# Working through a minibinder for a winged helix-turn-helix transcriptional regulator

The target is a winged helix-turn-helix transcriptional regulator, possibly one domain of it.

Target sequence: MSTDPLSLTLSALAHPARRSMLATLTTGELTVSELAAPFDMTGPAVTKHLKVLERAGLIERLRDAQRRPCRLRAKPLKDVFLLIRPYQKFWDESFDRLEEYLAEQADGSQPTEQNG

Starting binder, the first working design: MSEEERERRRRREERRREIIRDLKREFEEEIFERLMEAGERNAEAVIEALSSFPEILAEYVAEAIRRVREMEEQ

Computed backbone of the complex, before any changes:
């Protein structure tokens, strides 16, 4: 129960600031100070978010002697993607069928307006 | 078919595709919002939210049909 990785990942992704921090990390490894710079947040507030991300496995702290930068870990994101993908494929196909149906209706309904 | 009739047909096809595309985007935005709300709770809540997508999808499909038919009656 306390080690449900998928739930930790989903909870970590629910906060907009954490999603923005992850997006920033796609450009490279960053220190806490560098991550905090574009956000109007205190160092403790950033650190709290980073702990949530680290617990979810979405980041890791590198053991570079002094800087200890953060790096994105993609594995939990892949798990979320694989959870959602079957549903997304289903509704993509549904909208494709809808377009086909409505295209057929338009062709069949042209100028046959004889009123009964 | 005259050139004017052919152009009118092309505009209808373009408008139909636009209606469907816009509603698909709105549907996906609604799903995203529901997933973010559920994710604050746990993975089970997210799975439950995903499992309810057919009812939501049906509403957007019905609306797309209504808008396209209304547009084509003009």
């Amino acid at each position: 129960m306390s080690t449900d990785p998928l739930s930790l990942t989903l909870s970590a992704l629910a906060h907009p600031a954490r999603r923005s921090m992850l997006a920033t990390l796609t450009t490279g490894e960053l220190t806490v100070s560098e991550l905090a710079a574009p956000f109007d947040m205190t160092g403790p507030a950033v650190t709290k978010h980073l702990k949530v991300l680290e617990r979810a496995g979405l980041i890791e702290r590198l053991r570079d002697a002094q800087r200890r930068p953060c790096r994105l870990r993609a594995k939990p994101l892949k798990d979320v993607f694989l959870l959602i993908r079957p549903y997304q494929k289903f509704w993509d196909e549904s909208f494709d069928r809808l377009e086909e149906y409505l295209a057929e209706q338009a062709d069949g309904s042209q100028p046959t307006e004889q009123n009964g | 078919m005259s050139e004017e009739e052919r152009e009118r047909r092309r505009r209808r096809e373009e408008r139909r595709r636009e209606i469907i595309r816009d509603l698909k985007r709105e549907f996906e935005e609604e799903i995203f919002e529901r997933l973010m709300e559920a994710g604050e709770r746990n993975a089970e809540a997210v799975i439950e939210a995903l499992s309810s997508f057919p009812e939501i999808l049906a509403e957007y499909v019905a609306e797309a049909i209504r808008r396209v038919r209304e547009m084509e009656e003009q």

Everything below is in silico: the structures are modelled, and the binding outcomes are predictions from a model's score of the interface, not measurements.

## Helix 1 and helix 2 meet the target

Following Phe27 to Met and Val46 to Ile, this binder is predicted to bind the target less tightly. Phe27, on helix 1, packs against the target's Trp91 and Phe95, and Met27 still does. On helix 2, Val46 touches Leu10, and Ile46 adds Ser7. Elsewhere, the binder's Phe53 loses Trp91. One possible reason is that methionine keeps the contacts but not the aromatic ring. The working design stays as it was.

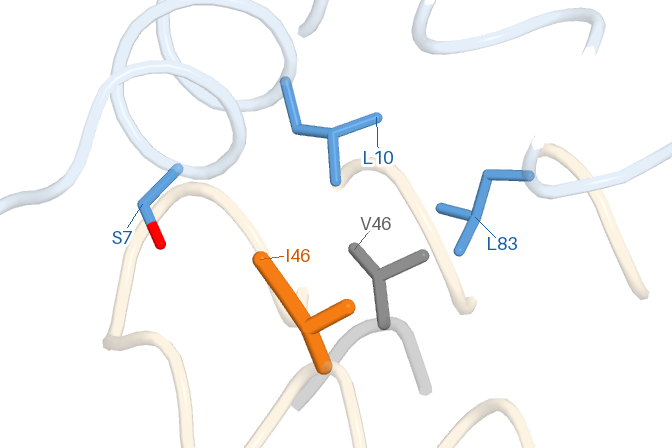
Val46 to Ile beside the target's Ser7, Leu10 and Leu83, with the old side chain gray, the new one orange and the target blue. The close-ups each come from a single predicted structure, whose polar contacts are dashed; the text counts only contacts that most of the models share.

Put simply, Arg9 to Lys, Ala43 to Pro, Ile65 to Met and Val68 to Leu together make this binder stick far less tightly, by prediction. In the working design, Arg9 forms a salt bridge with Asp107, Ala43 packs on Leu6 and Ser7 and makes a backbone hydrogen bond to Ser7, and Ile65 and Val68 cover Leu98 and Leu102. The model finds no reliable placement for the variant, so its contacts can't be read. Proline's rigid backbone is a plausible problem at 43, but nothing here isolates it. The mutations are dropped.

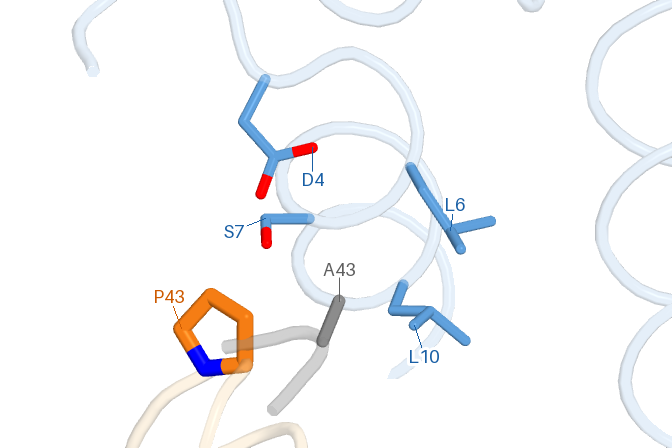
Ala43 to Pro, laid onto the earlier design's pose, near the target's Asp4, Leu6, Ser7 and Leu10.

Predicted affinity for the Met36 to Phe, Glu40 to Lys, Val61 to Leu and Ile65 to Thr variant goes up. Near the end of helix 1, Met36 makes only marginal contact, while Phe36 packs on Leu10, Leu13, Ala14 and Arg19. On helix 2, Leu61 keeps Leu98 and adds Ser94 and Phe95. Thr65 gives up most of Ile65's packing on Leu98, and position 40 stays at the edge of Ser11 and Ala14. The extra nonpolar surface at 36 and 61 probably helps, though the four mutations aren't separated. All four carry forward into the new working design.

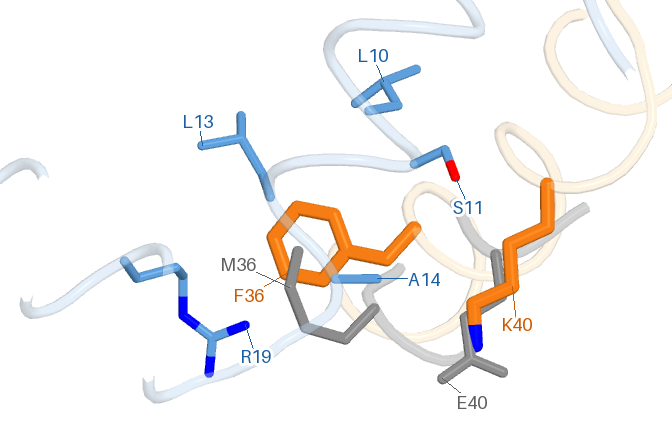
Met36 to Phe and Glu40 to Lys near the target's Leu10, Ser11, Leu13, Ala14 and Arg19.

## The middle of helix 2 and the end of helix 1

Affinity of the binder for the target following Phe53 to Leu and Thr65 to Val, with the working design as reference, is predicted to be maintained, more or less. Mid-helix 2, Phe53 packs on Tyr87, Phe90 and Trp91; Leu53 keeps Tyr87 and Trp91 but lets go of Phe90. Val65 packs on Leu98 where Thr65 only grazes it. Perhaps a gain at one site offsets a loss at the other. The working design doesn't change.

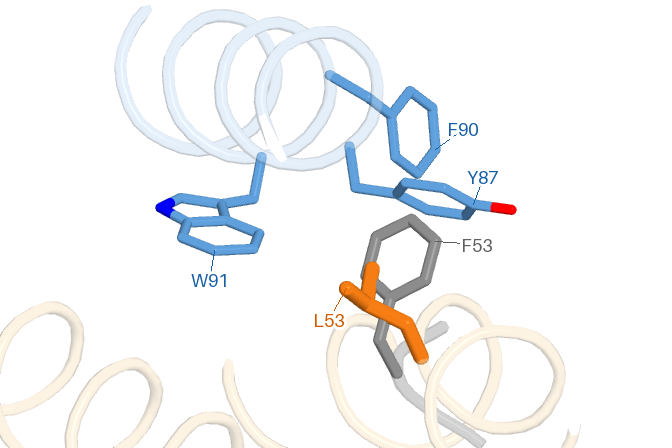
Phe53 to Leu facing the target's Tyr87, Phe90 and Trp91.

The Leu23 to Met, Leu35 to Asp mutant should bind the target far less avidly than the working design, according to the model. Both residues are on helix 1: Leu23 sits at the fringe of Phe95, and Leu35 packs on Ile84. No trustworthy pose comes out for the variant. Putting a negative charge where leucine met a greasy isoleucine is the likelier culprit, but the pair was changed together. Neither mutation is kept.

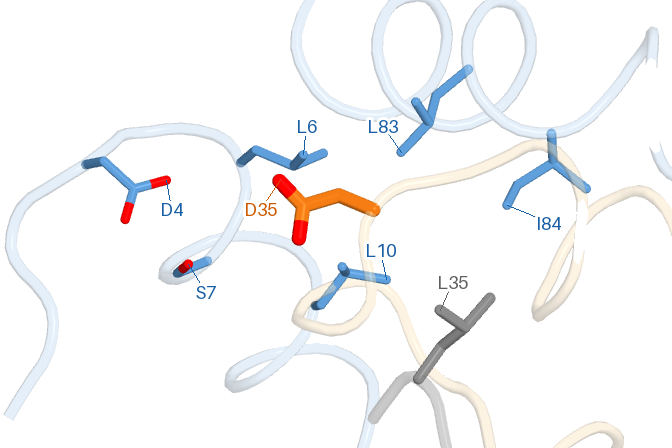
Leu35 to Asp, laid onto the earlier design's pose, near the target's Asp4, Leu6, Ser7, Leu10, Leu83 and Ile84.

Following Lys40 to Arg and Phe53 to Ile, this binder is predicted to bind about as tightly as the working design. Arg40 packs on Ser11, which Lys40 only brushes. Ile53, like Leu53 before it, holds Tyr87 and Trp91 and loses Phe90. The swaps preserve positive charge at 40 and nonpolar character at 53, which may be why little changes. The working design still has Lys40 and Phe53.

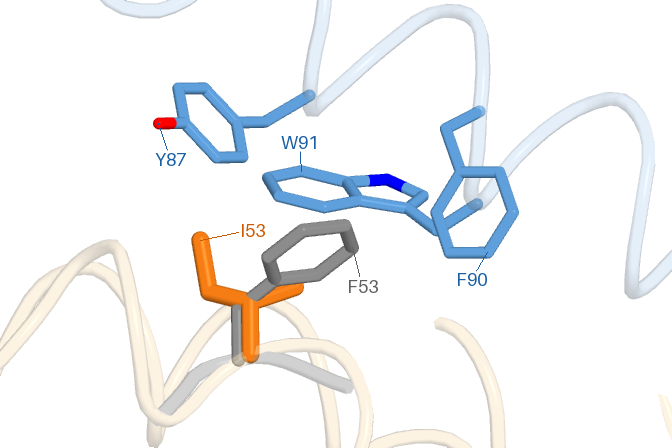
Phe53 to Ile facing the target's Tyr87, Phe90 and Trp91.

## The turn and the residues beside it

Put simply, Asn42 to Gly plus Val46 to Ile makes this binder stick to the target more tightly, in the model's estimate. Asn42 is in the loop between the helices, with slight contact to Asp4 and Ser7; Gly42 has slight contact to Ser2 and Ser7. Ile46 packs on Ser7 as well as Leu10, and the binder's Leu35 now reaches Leu10. Against that, Ala43 loses its backbone hydrogen bond to Ser7 and Phe53 loses Phe90. Glycine may suit the turn because it is flexible, and isoleucine offers more nonpolar surface than valine, but the credit is shared. Both mutations join the working design.

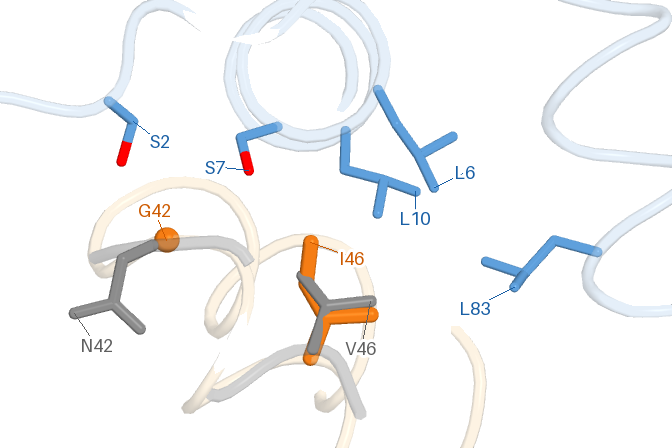
Val46 to Ile and Asn42 to Gly near the target's Ser2, Leu6, Ser7, Leu10 and Leu83.

Predicted affinity for the Arg9 to Gln, Phe36 to Met variant stays about the same. In this working design Arg9 has no steady partner, and Gln9 merely grazes Asp107, so there's little to lose there. Met36 keeps Leu13, Ala14 and Arg19 but drops Leu10, and neighboring Phe32 loses Ile84 and Trp91. Ala43 regains its backbone hydrogen bond to Ser7, which may compensate. Arg9 and Phe36 stay.

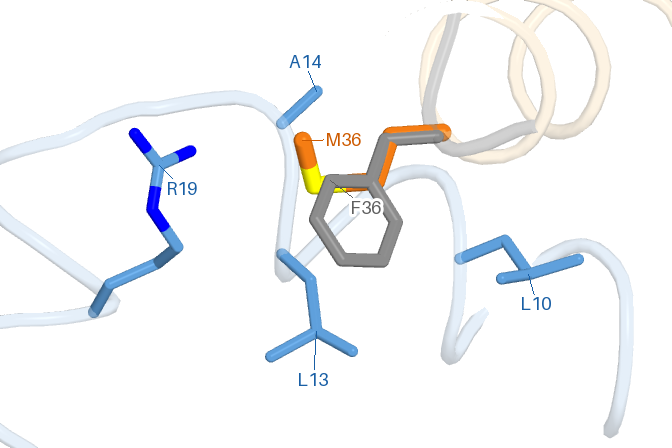
Phe36 to Met near the target's Leu10, Leu13, Ala14 and Arg19.

Affinity of the binder for the target following Leu23 to Met and Lys40 to Gly, with the working design as reference, is predicted to decrease. Met23 has the same faint contact with Phe95 that Leu23 had. Lys40 packs on Ser11, and Gly40 hardly reaches it. Glycine has no side chain to offer and tends to loosen a helix, a reasonable but unproven explanation. The working design holds.

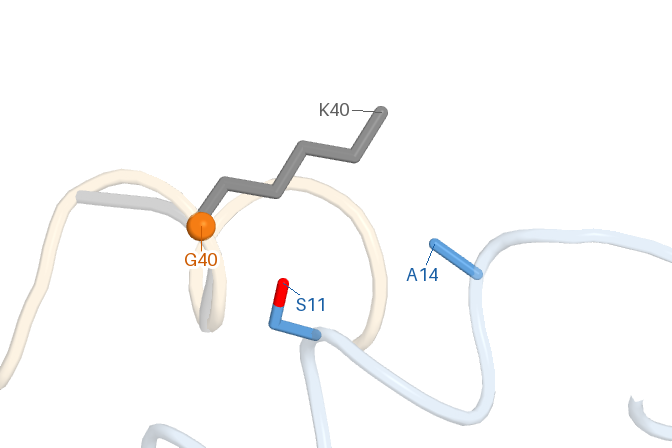
Lys40 to Gly beside the target's Ser11 and Ala14.

## Along helix 1, from Arg16 to Phe32

The Arg16 to Gln, Ile20 to Lys, Glu28 to Arg and Lys40 to Gly mutant should bind the target far less avidly than the working design, the model predicts. Before the change, Arg16 packs on Leu102 and Ala103, Ile20 on Glu99, and Glu28 on Trp91, with a hydrogen bond to Trp91 too. The variant has no dependable pose. Charge alone would seem to favor Lys20 near Glu99 and Arg28 near Asp92, so the lost nonpolar and hydrogen-bonding contacts may matter more. None of the four is adopted.

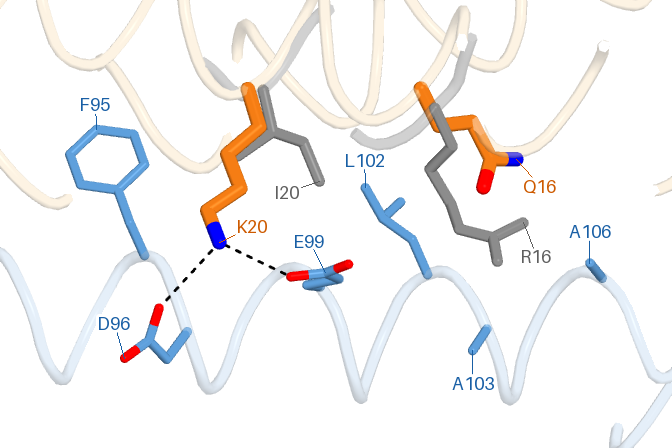
Ile20 to Lys and Arg16 to Gln near the target's Phe95, Asp96, Glu99, Leu102, Ala103 and Ala106.

Following Arg16 to Asn and Ile31 to Leu, this binder is predicted to bind the target about as tightly as the working design. Asn16 gives up Leu102 and Ala103, while Leu31 still packs on Trp91. Nearby, Arg12 picks up Ala106 and Ile20 picks up Phe95, which may cover for the shorter side chain at 16. The working design keeps Arg16 and Ile31.

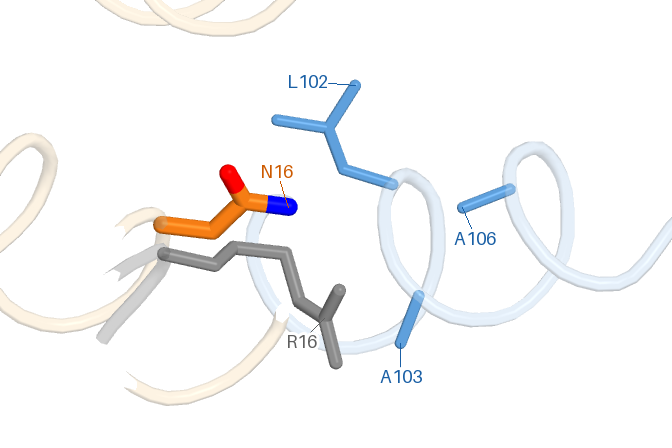
Arg16 to Asn near the target's Leu102, Ala103 and Ala106.

Put simply, Phe32 to Leu and Ala64 to Glu make this binder stick to the target far less tightly, by prediction. Phe32 packs on Ile84 and Trp91 from helix 1; Ala64, on helix 2, lies at the margin of Leu98. The variant's pose is too uncertain to interpret. A charged glutamate next to leucine is unfavorable, and leucine at 32 lacks the ring, but the two effects can't be told apart. Both are discarded.

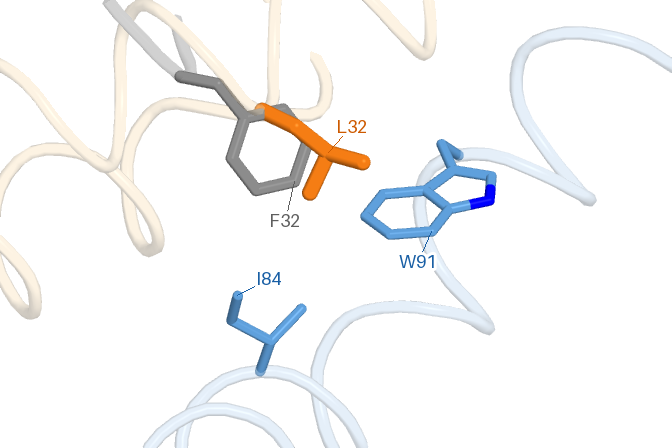
Phe32 to Leu near the target's Ile84 and Trp91.

## Position 36, then Lys24 and Glu28

Predicted affinity for the Arg17 to Lys, Phe36 to Leu variant goes down. Lys17 still packs on Glu99, and Leu36 still touches Leu10, Leu13, Ala14 and Arg19. The one listed loss is Lys40's packing on Ser11. Leucine may simply fill the site less fully than phenylalanine, but the contacts don't settle it. Arg17 and Phe36 remain.

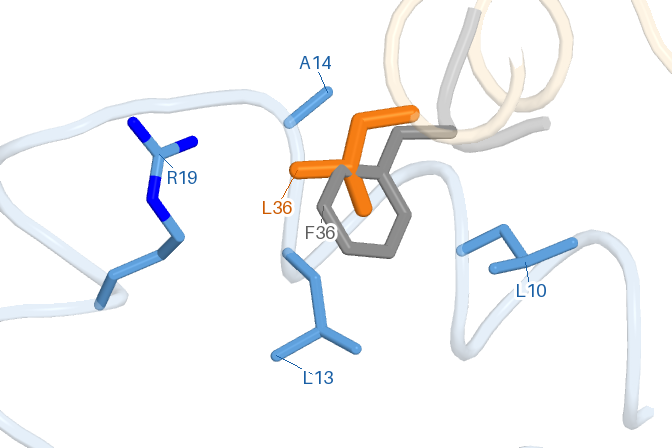
Phe36 to Leu near the target's Leu10, Leu13, Ala14 and Arg19.

Affinity of the binder for the target following Arg9 to Leu, Lys24 to Asn, Glu28 to Gly and Ile46 to Tyr, with the working design as reference, is predicted to decrease sharply. Lys24 forms a salt bridge with Asp92 and packs on Phe95; Glu28 bonds to and packs on Trp91; Ile46 packs on Ser7 and Leu10. The model can't place the variant with confidence. Uncharged Asn24 can't make that salt bridge, one likely cost among several. The working design is unchanged.

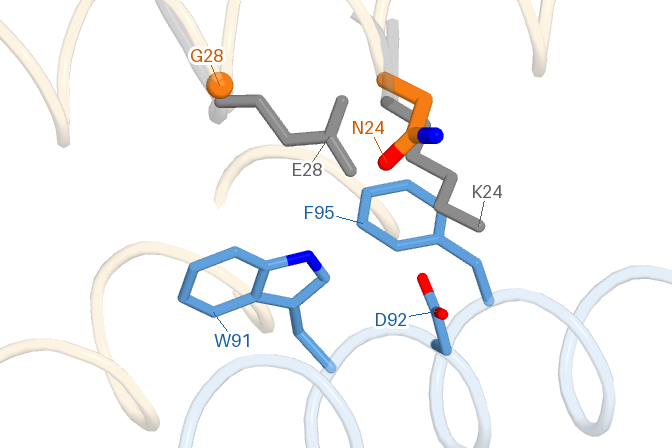
Lys24 to Asn and Glu28 to Gly, laid onto the earlier design's pose, near the target's Trp91, Asp92 and Phe95.

## Helix 2 again, and the Trp91 surface

The Ile47 to Asn, Phe53 to Ile mutant should bind the target more avidly than the working design, in the model's view. Position 47 has no steady target contact before or after. Ile53 packs on Tyr87 and Trp91, just as Phe53 does here, and Leu35 loses Leu10. The contacts don't explain the gain. If Ile47 is exposed, a polar asparagine may suit it better, but that's a guess. Both mutations go into the working design.

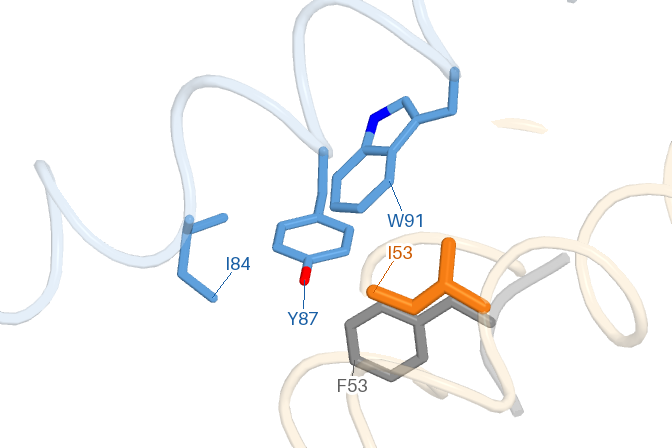
Phe53 to Ile near the target's Ile84, Tyr87 and Trp91.

Following Glu28 to Asp, Lys40 to Glu, Ile46 to Leu and Arg69 to Ala, this binder is predicted to bind the target far less tightly. Asp28 keeps the hydrogen bond to Trp91 but not the packing. Glu40 gains a hydrogen bond to Ser11, Leu46 loses Ser7, and Ala69 can't replace Arg69's hydrogen bond to Gln105. Several small losses may add up, though they hardly account for so large a drop. All four are rejected.

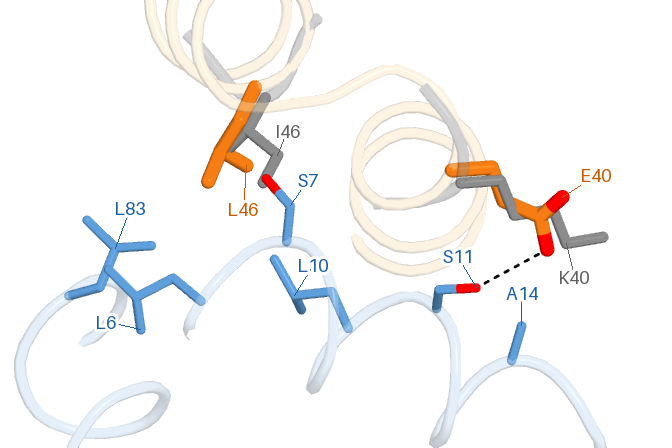
Ile46 to Leu and Lys40 to Glu near the target's Leu6, Ser7, Leu10, Ser11, Ala14 and Leu83.

Put simply, Arg9 to Lys, Phe27 to Ile, Lys40 to Ala and Leu57 to Glu make this binder stick to the target far less tightly, the model suggests. Lys9 keeps the salt bridge with Asp107, and Ile27 keeps Trp91 and Phe95. Leu57 packs on Phe90, Trp91, Ser94 and Phe95; Glu57 retains only Phe90 and adds a hydrogen bond to Ser94. Lys24 also swaps Asp92 for Asp96, and Glu28 loses its bond to Trp91. A charge set among aromatic rings is a likely cause, though not an isolated one. The working design stands.

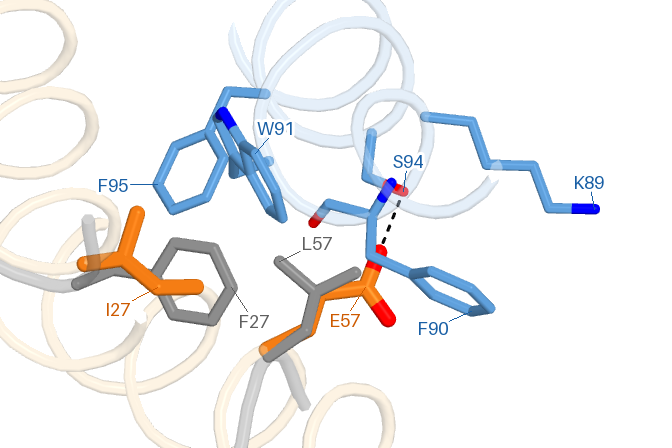
Leu57 to Glu and Phe27 to Ile near the target's Lys89, Phe90, Trp91, Ser94 and Phe95.

The overall best is therefore the working design that took in Ile47 to Asn and Phe53 to Ile, predicted to bind far better than the starting binder.

Final binder sequence: MSEEERERRRRREERRREIIRDLKREFEEEIFERLFEAGKRGAEAINEALSSIPEILAEYLAEATRRVREMEEQ

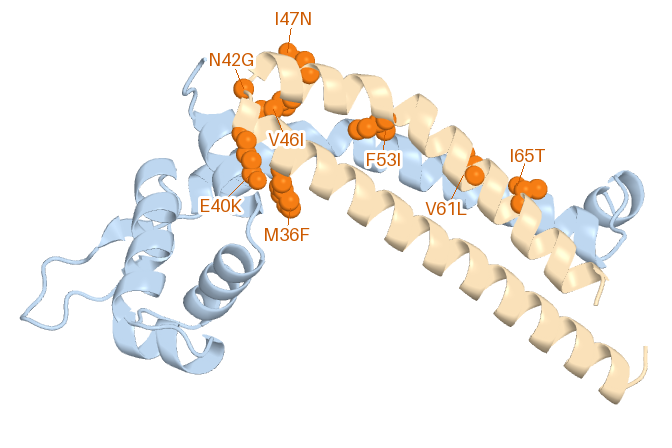
The whole final complex, target pale blue and binder pale orange, with side chains that differ from the start as orange spheres.

## What this target wants from a binder

The predictions favor two helices with a nonpolar core and charged residues at its edge. On helix 2, positions 46, 50, 53, 57 and 61 want nonpolar side chains, facing a surface that runs from Leu10 through Tyr87 and Trp91 to Leu98. Position 53 is forgiving about shape: leucine and isoleucine both pass. On helix 1, Phe27, Ile31, Phe32 and Leu35 do similar work. At 36, phenylalanine or methionine looks safer than leucine, though each came with a partner mutation.

For charge, keep Lys24 by Asp92 and a basic residue at 9 near Asp107, although glutamine at 9 was tolerated when arginine had no steady contact. Glu28 is worth keeping for Trp91 despite sitting near Asp92: every variant that changed it fell sharply, always in company.

Be wary of acidic residues at 35, 57 and 64, proline at 43 and glycine at 40. Each appeared only in weaker variants, but always alongside other mutations, so treat these as strong suspicions, not settled rules.